Reading the interface between a nanobody and a PTS subunit IIB

The starting design is a nanobody modelled against the PTS system mannose/fructose/N-acetylgalactosamine-transporter subunit IIB from Coriobacteriales, or possibly one domain of it. Structures and effects on binding all come from computation, not from laboratory tests.

Target sequence: MIKMVRLDERLIHGQVATKWSRLLGVDRIIVADDDAAANDVMQKTLMMAAPDNVKVAIVPVDRAVALCNDPRSSTLEILAIVATPESLLKVVSEVRGVDRVNIGNYGRVAPKRGGRARVMYDANVYADAEEAAVLEQVASLGVPCTVQTIPDDAPRDLMSVLNSKR

Starting nanobody, numbered sequentially along its chain: EVQLVESGGGLVQPGGSLRLSCAASGGTFSRLDLGWFRQAPGKEREFVAAINLSRGRTAYADSVKGRFTISADNSKNTAYLQMNSLKPEDTAVYYCAKMFFDTIEDWGQGTLVTVSS

Predicted complex (target, then binder):
């Protein structure tokens, strides 16, 4: 079961992964990121930051989709984490049975695209017009989508957040 | 470092039943993901059933749903595959495996099940 797909450009960091894992009751984290999957140093750093009681796989985005859709994985309760709006769209579009989507942390450290400025939608969520359009596509997929950095924060509806800055 | 030993294979007539055992040692049994796989002569290994021991969740291949049941006994560090309504096409070597997500970390040695009249 895919309990949540979270957008977080830092992937696994601080106590954020621990808090979400406890709230969701997941026993598995999938980091779906092509760069992390190809980088041994990044993998070791992510594994060190991961909660102790949760098994973690760090894999390319296409592999994460296949893994989440595999019948062998139906015994697992999964938090999937992606670093970009495009990876979020791909995973939520192609994975069957996603319970919810979370926009947690994006746009502070990700490289700027084509020199475009990012709008601040939340203290931890920045997006340019193209990135925001991708997030709108995610919101249209029929899965509940919230902006919420940590479980302690009040969740806000993604489309409401995106519309608040028009 | 997890060792898996299968047992319970044998010859059985069509429509009969068998119960396979997978004894695990090393590691923490209650946190394992275990699976049963099988390999018929001349064919590749195929998935049969899986159990997430920490949560008690199970999954089955379509070919065995309703006939096979995977279970576990934490006090004996043992997983079981109860096989009912056996068919000749269930003839295979059955393997227990330690899983990591959808991949296999360790295999047992296998136990032969033959279903024939």
């Amino acid at each position: 079961m895919i309990k949540m797909v979270r957008l977080d450009e830092r992937l696994i960091h601080g106590q954020v992964a621990t808090k979400w894992s406890r709230l969701l009751g997941v026993d598995r984290i999938i980091v779906a990121d092509d760069d992390a999957a190809a980088n041994d140093v990044m993998q070791k750093t992510l594994m060190m930051a991961a909660p102790d009681n949760v098994k973690v796989a760090i894999v390319p985005v296409d592999r994460a989709v296949a893994l989440c859709n595999d019948p062998r994985s139906s015994t697992l309760e999964i938090l999937a984490i992606v670093a970009t709006p495009e990876s979020l769209l791909k995973v939520v579009s192609e994975v069957r049975g996603v319970d919810r989507v979370n926009i947690g942390n994006y746009g502070r450290v990700a490289p700027k695209r084509g020199g475009r400025a990012r709008v601040m939608y939340d203290a931890n969520v920045y997006a340019d017009a193209e990135e925001a359009a991708v997030l709108e596509q995610v919101a249209s997929l029929g899965v509940p989508c919230t902006v919420q950095t940590i479980p302690d924060d009040a969740p806000r509806d993604l489309m409401s957040v995106l519309n608040s800055k028009r | 470092e997890v060792q898996l030993v299968e047992s319970g294979g044998g010859l059985v007539q069509p429509g009969g039943s068998l119960r396979l055992s997978c004894a695990a040692s090393g590691g923490t049994f209650s946190r394992l993901d275990l699976g049963w796989f099988r390999q018929a002569p001349g064919k590749e290994r195929e998935f049969v059933a899986a159990i997430n021991l920490s949560r008690g969740r199970t999954a089955y291949a379509d070919s065995v749903k309703g006939r096979f049941t995977i279970s576990a006994d934490n006090s004996k560090n043992t997983a079981y595959l109860q096989m009912n309504s056996l068919k000749p096409e269930d003839t295979a070597v059955y393997y227990c495996a330690k899983m990591f997500f959808d991949t296999i970390e360790d295999w047992g040695q296998g136990t032969l099940v033959t279903v024939s009249s």

The nanobody's CDR1 meets the target's R28 and K55, CDR2 lies along D27, T75 and E77, and CDR3 reaches between target strands and the helix carrying R63 and L67. Framework residues F37 and F47 rest against the target's R72. Each variant is made from the template, the best design so far, and compared with it.

Can you tell me whether F101S improves or worsens predicted binding? In CDR3, F101 packs against the target's R28, I30, K55, V56, A57, L67 and L76.

Prediction: it worsens it greatly. Serine only grazes L67, the pose shifts, and the neighbouring F100 moves onto the target's R28, I30 and L76. A small polar side chain presumably cannot fill this largely hydrophobic pocket.

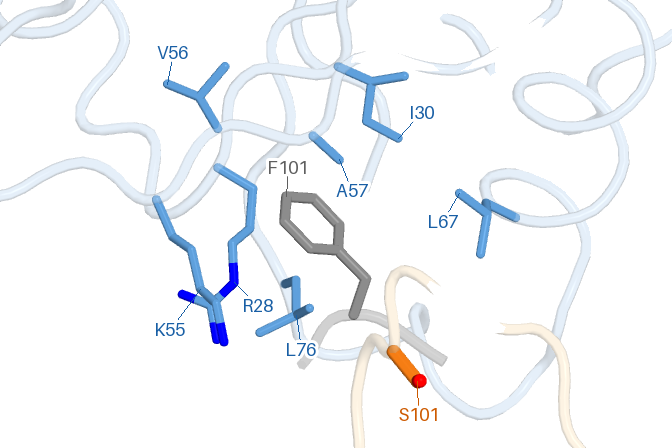
F101S with target R28, I30, L67 and L76, showing the old side chain in gray, the new in orange and target residues in blue. The close-ups each come from a single predicted structure, whose polar contacts are dashed; some don't hold up in repeat predictions, and the text doesn't count them.

Is the D33G variant likely to gain or lose affinity? In CDR1, D33 forms salt bridges with the target's R28 and K55.

Prediction: likely to lose a great deal. The model cannot place this variant with confidence. Glycine offers no negative charge to that basic pair, which probably costs the nanobody an anchor.

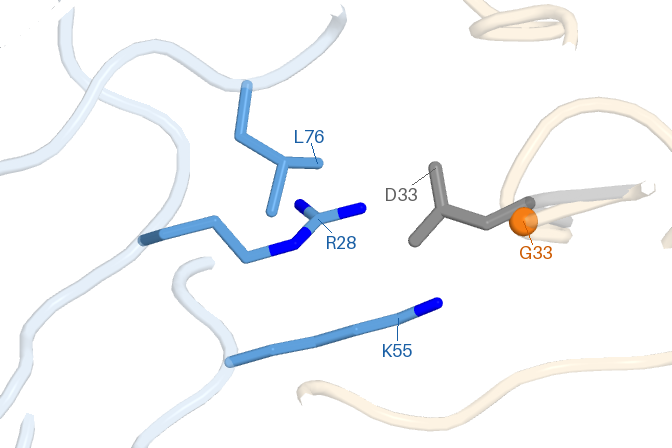
D33G laid onto the template's pose, with target R28, K55 and L76.

Does F100V with D102Q do anything to predicted binding? Both lie in CDR3. F100 brushes the target's K55, V56 and A57. D102 forms a salt bridge with target R63, packs against L67, D70 and R72, and makes a backbone hydrogen bond to R72, though D70 shares its charge.

Prediction: yes, it weakens it sharply, and no reliable pose emerges. Losing the salt bridge or the aromatic ring could be responsible, and this pair cannot tell us which.

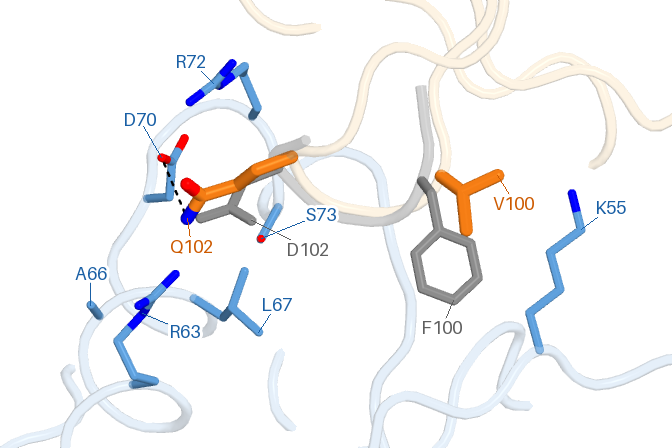
F100V and D102Q with target K55, R63, L67, D70 and R72.

Is the variant with A50V and M99L expected to hold the target more tightly? A50 in CDR2 skims the target's T75, and M99 in CDR3 packs on its R72.

Prediction: seemingly not; its grip stays similar. Valine lightly meets P71, R72 and T75, and leucine takes over the packing on R72, although the nanobody's D33 loses its bridge to target K55. These modest hydrophobic swaps seem tolerated, but the template stays unchanged.

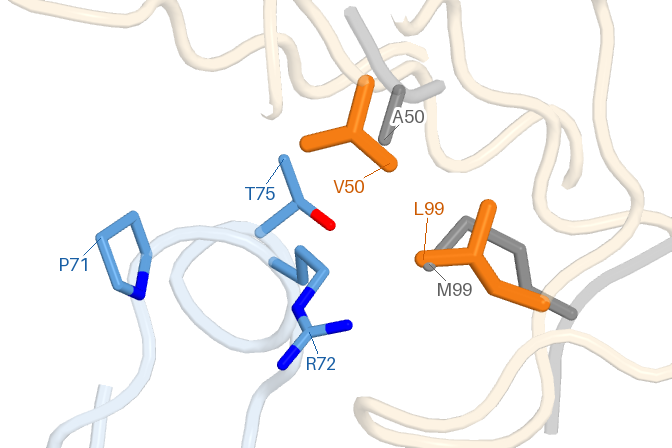
A50V and M99L with target P71, R72 and T75.

Does T58Q with F100Q improve or worsen predicted binding? T58 in CDR2 has only slight contact with the target's T75, as F100 does with its K55 to A57 strand.

Prediction: it worsens it greatly. Q58 grazes target S74 and T75, while Q100 makes no lasting contact. Elsewhere, CDR1 loses its bonds to target K55, and N52 its hydrogen bond to target D27. Either substitution might be unsettling the loops.

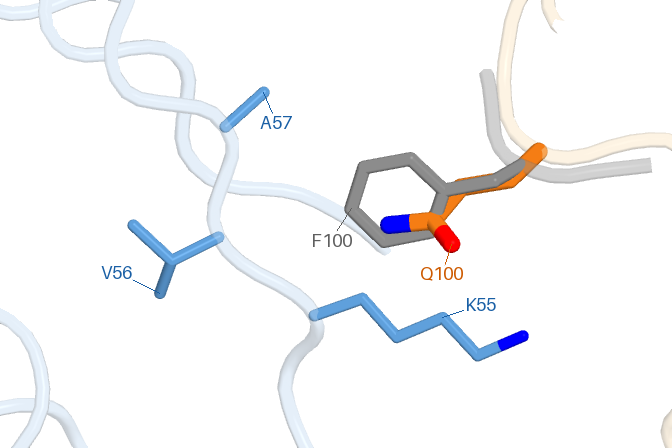
F100Q with target K55, V56 and A57.

Assess whether the variant with R57E and F101Y is likely to gain or lose affinity. The nanobody's R57, in CDR2, packs on target T75 and forms a salt bridge with E77, while F101 occupies the pocket by target I30 and L67.

Prediction: likely to lose heavily, with no dependable pose. Glutamate would face a like charge at E77, and tyrosine would push a hydroxyl into a greasy space. Either could explain it.

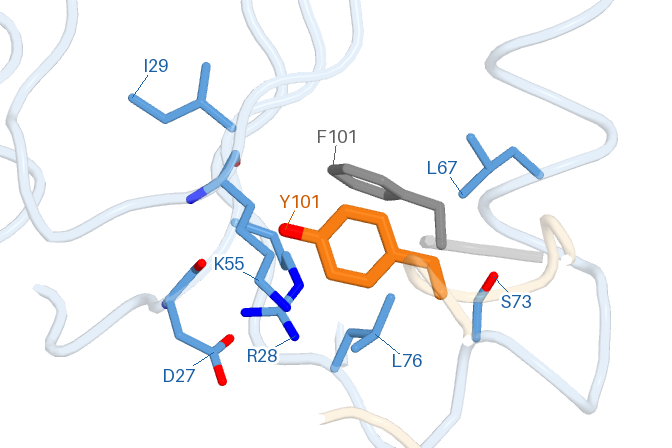
F101Y laid onto the template's pose, with target R28, I29, L67 and L76.

Does N52Q with I104V change predicted binding at all? N52 in CDR2 hydrogen-bonds to the target's D27 and to the backbone of T75, on which it also packs. I104 in CDR3 has no steady contact with the target.

Prediction: yes, it strengthens it, and this becomes the template. The longer glutamine keeps the bond to D27 but gives up T75, and valine stays clear of the target. The contacts do not explain the gain, and neither substitution can claim it alone.

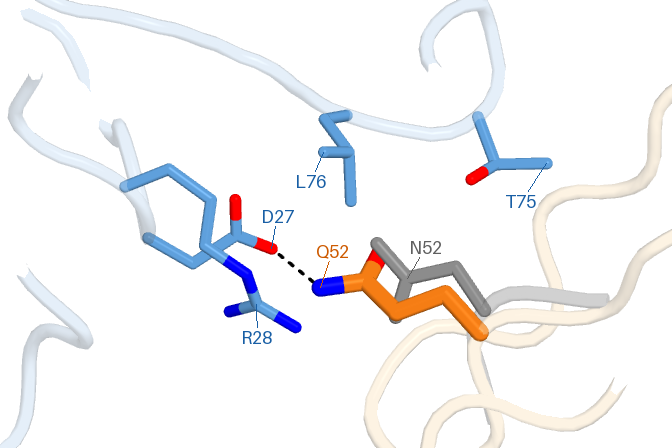
N52Q with target D27, R28, T75 and L76.

Should the variant with R55H and R57S hold on more tightly? In CDR2, the nanobody's R55 hydrogen-bonds to the backbone of target G25 and forms salt bridges with D27 and E77. Its R57 also pairs with E77 and packs on T75.

Prediction: seemingly not; its grip loosens drastically, and its placement becomes uncertain. Histidine and serine are shorter and largely uncharged, so this acidic patch probably goes without partners.

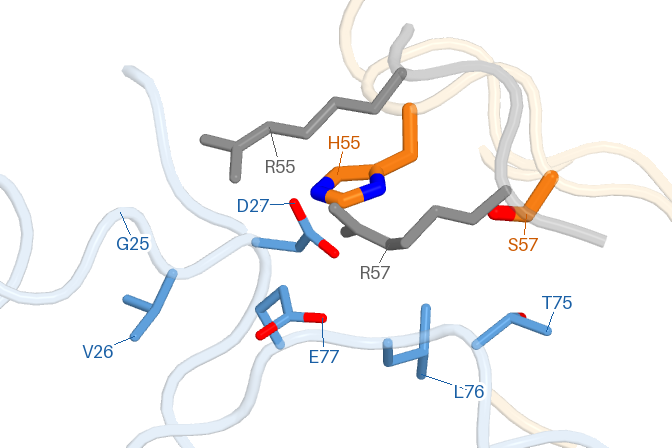
R55H and R57S with target G25, D27, T75 and E77.

Can you tell me whether L53I improves or worsens predicted binding? L53 sits in CDR2 and makes no sustained contact with the target.

Prediction: it improves it, and I53 joins the template. Isoleucine makes no sustained contact either, so the interface offers no direct explanation. Its branching close to the backbone may help hold CDR2 in a useful shape.

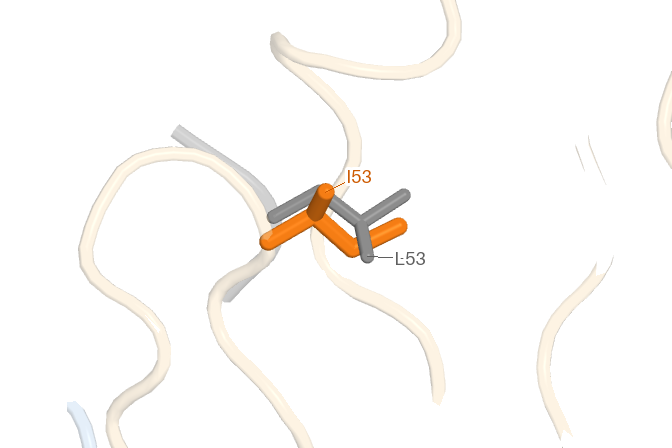
L53I, with no target residue near enough to be drawn.

Is the variant with D33N and F100L likely to gain or lose affinity? D33 pairs with the target's R28 and K55, and in this template F100 packs on target A57.

Prediction: likely to lose affinity. N33 instead hydrogen-bonds to target T75 and packs on L76, while L100 packs on K55 and makes a backbone hydrogen bond to R28. The nanobody's R31, Q52 and R55 each lose a polar interaction. The new contacts apparently fail to replace the lost charge pairing, though the leucine may share the blame.

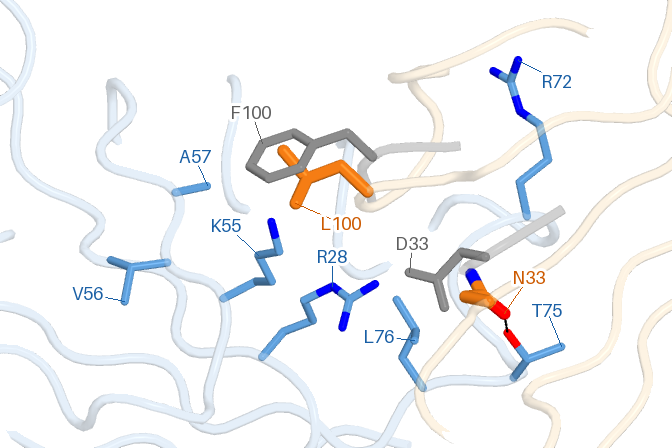
D33N and F100L with target R28, K55, A57, T75 and L76.

Does F101W with D102W do anything to predicted binding? F101 fills the target's hydrophobic pocket, and D102 beside it pairs with target R63 and lies against L67, D70 and R72.

Prediction: yes, it weakens it severely, and the model finds no convincing arrangement. Adjacent tryptophans may be too bulky here, and the acid that suits R63 is gone as well.

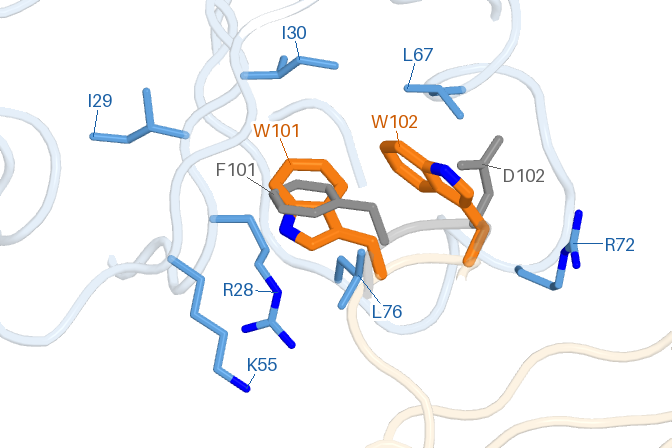
F101W and D102W with target R28, I30, L67, R72 and L76.

Is the D102G variant expected to hold the target more tightly? D102 sits between the attraction of the target's R63 and the like charge of its D70.

Prediction: seemingly not; its grip loosens greatly, with no trustworthy pose. This time the position changes alone. The salt bridge and packing probably outweigh any repulsion from D70, and glycine may also make CDR3 too flexible.

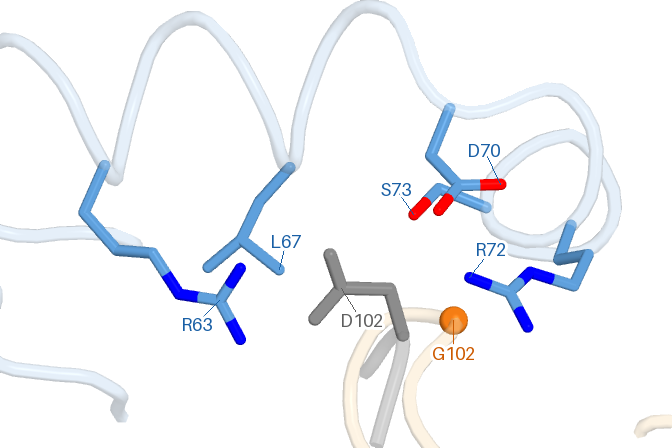
D102G with target R63, L67, D70 and R72.

Does R31N with D33L improve or worsen predicted binding? In CDR1, R31 makes a backbone hydrogen bond to the target's K55, and D33 pairs with its R28 and K55.

Prediction: it worsens it greatly, leaving the pose unresolved. Leucine cannot answer those positive charges, which fits the losses with glycine and asparagine at position 33. What R31N contributes cannot be separated out.

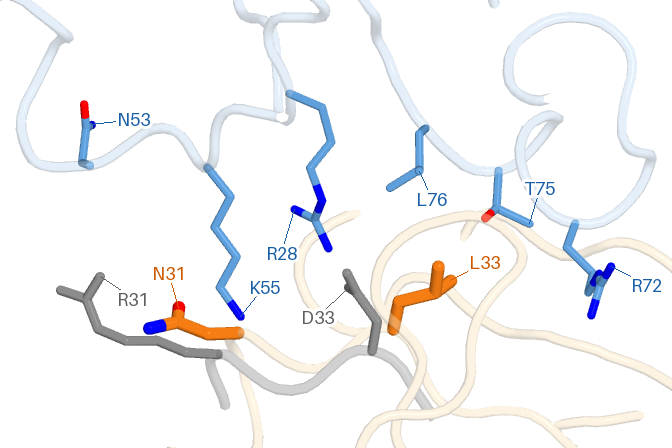
R31N and D33L with target R28, N53, K55 and L76.

Assess whether the variant with R31D and M99L is likely to gain or lose affinity. R31 meets the target's K55 through a backbone hydrogen bond, and M99 packs on its R72.

Prediction: likely to gain affinity, and both substitutions enter the template. D31 keeps the backbone bond, while L99 only grazes R72. An acid may suit the surroundings of K55 better than arginine does, although no new salt bridge appears. M99L looked neutral alongside A50V, which points toward R31D without isolating it.

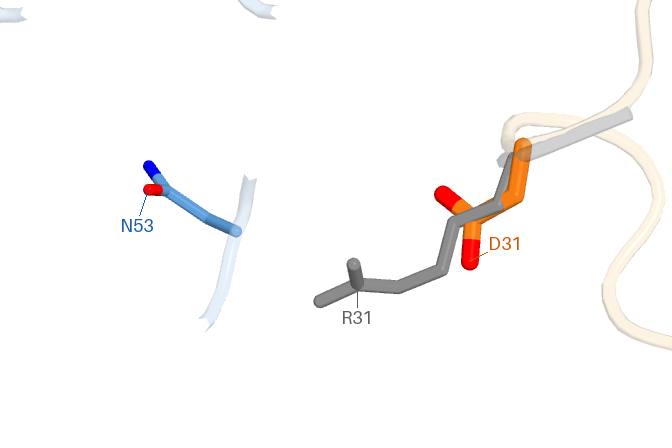
R31D with target N53.

Does I51V with F101H change predicted binding at all? I51 in CDR2 just brushes the target's T75, while F101 sits among its I30, V56, L67 and L76.

Prediction: yes, it weakens it sharply, and no pose is credible. Histidine keeps a ring but is smaller and more polar, probably a poor match for this pocket. I51V may also contribute.

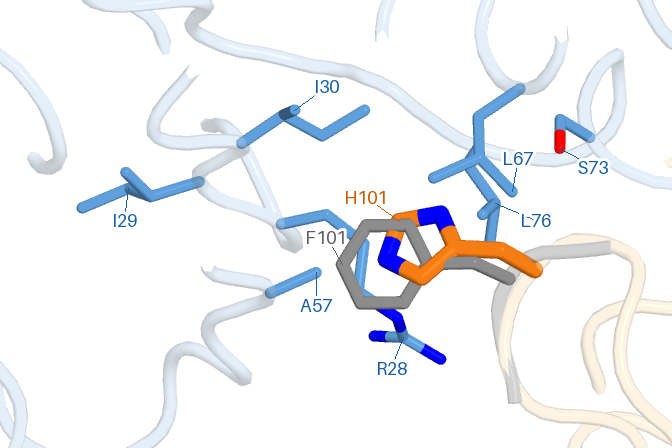
F101H with target I30, A57, L67 and L76.

Should the F100S variant hold on more tightly? F100 makes only glancing contact with the target's K55, V56 and A57.

Prediction: seemingly not; its grip loosens greatly. Serine has no stable contact, and the nanobody's R57 gains a salt bridge to target D27. Meanwhile F101 loses its packing on target K55, Q52 its packing on L76, and R55 its bridge to E77. Such scattered changes suggest that F100 braces the binding loops, so light contact need not mean a dispensable residue.

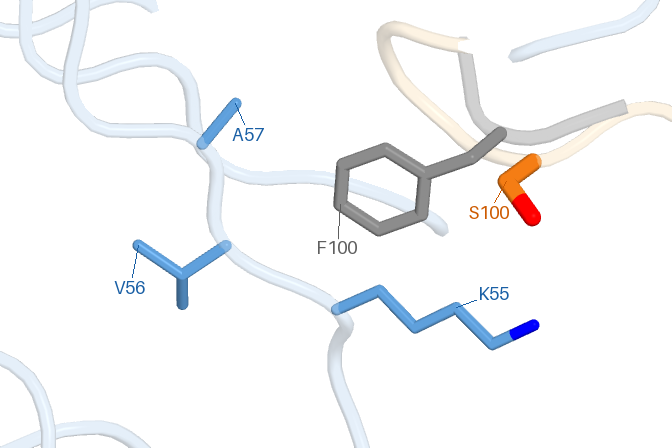
F100S with target K55, V56 and A57.

The best design carries R31D, N52Q, L53I, M99L and I104V. It is predicted to bind far better than the start, with a confidently modelled interface.

Final sequence: EVQLVESGGGLVQPGGSLRLSCAASGGTFSDLDLGWFRQAPGKEREFVAAIQISRGRTAYADSVKGRFTISADNSKNTAYLQMNSLKPEDTAVYYCAKLFFDTVEDWGQGTLVTVSS

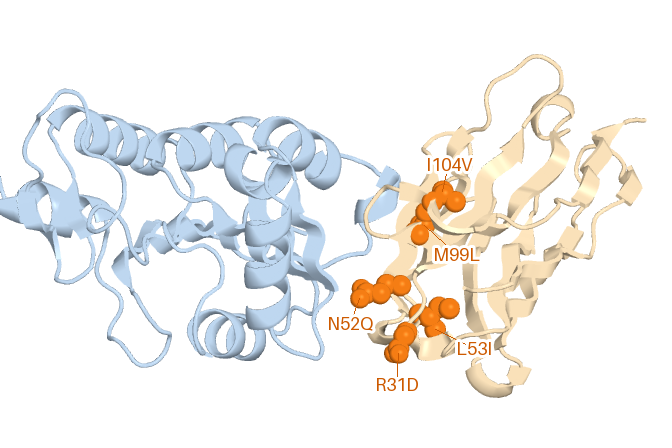
The final complex, with the target pale blue, the nanobody pale orange and side chains that differ from the start as orange spheres.

So what does this target want from a binder? The predictions favor a phenylalanine at nanobody position 101, filling the pocket lined by target I30, V56, A57, L67 and L76, with a second phenylalanine at 100 apparently supporting it. Around that core they favor matched charges: aspartate at 33 for target R28, aspartate at 102 for target R63, and arginines at 55 and 57 for target D27 and E77, though the arginines were never changed singly. Framework F37 and F47 stay against target R72, their importance untested.

The predicted gains come around this core, with glutamine at 52 bonding to target D27, aspartate at 31 near target K55, and conservative hydrophobic swaps at 53, 99 and 104. Of these, only L53I earns credit alone. The predictions argue against removing the paired charges, making position 100 or 101 small or polar, and crowding 101 and 102 with larger rings.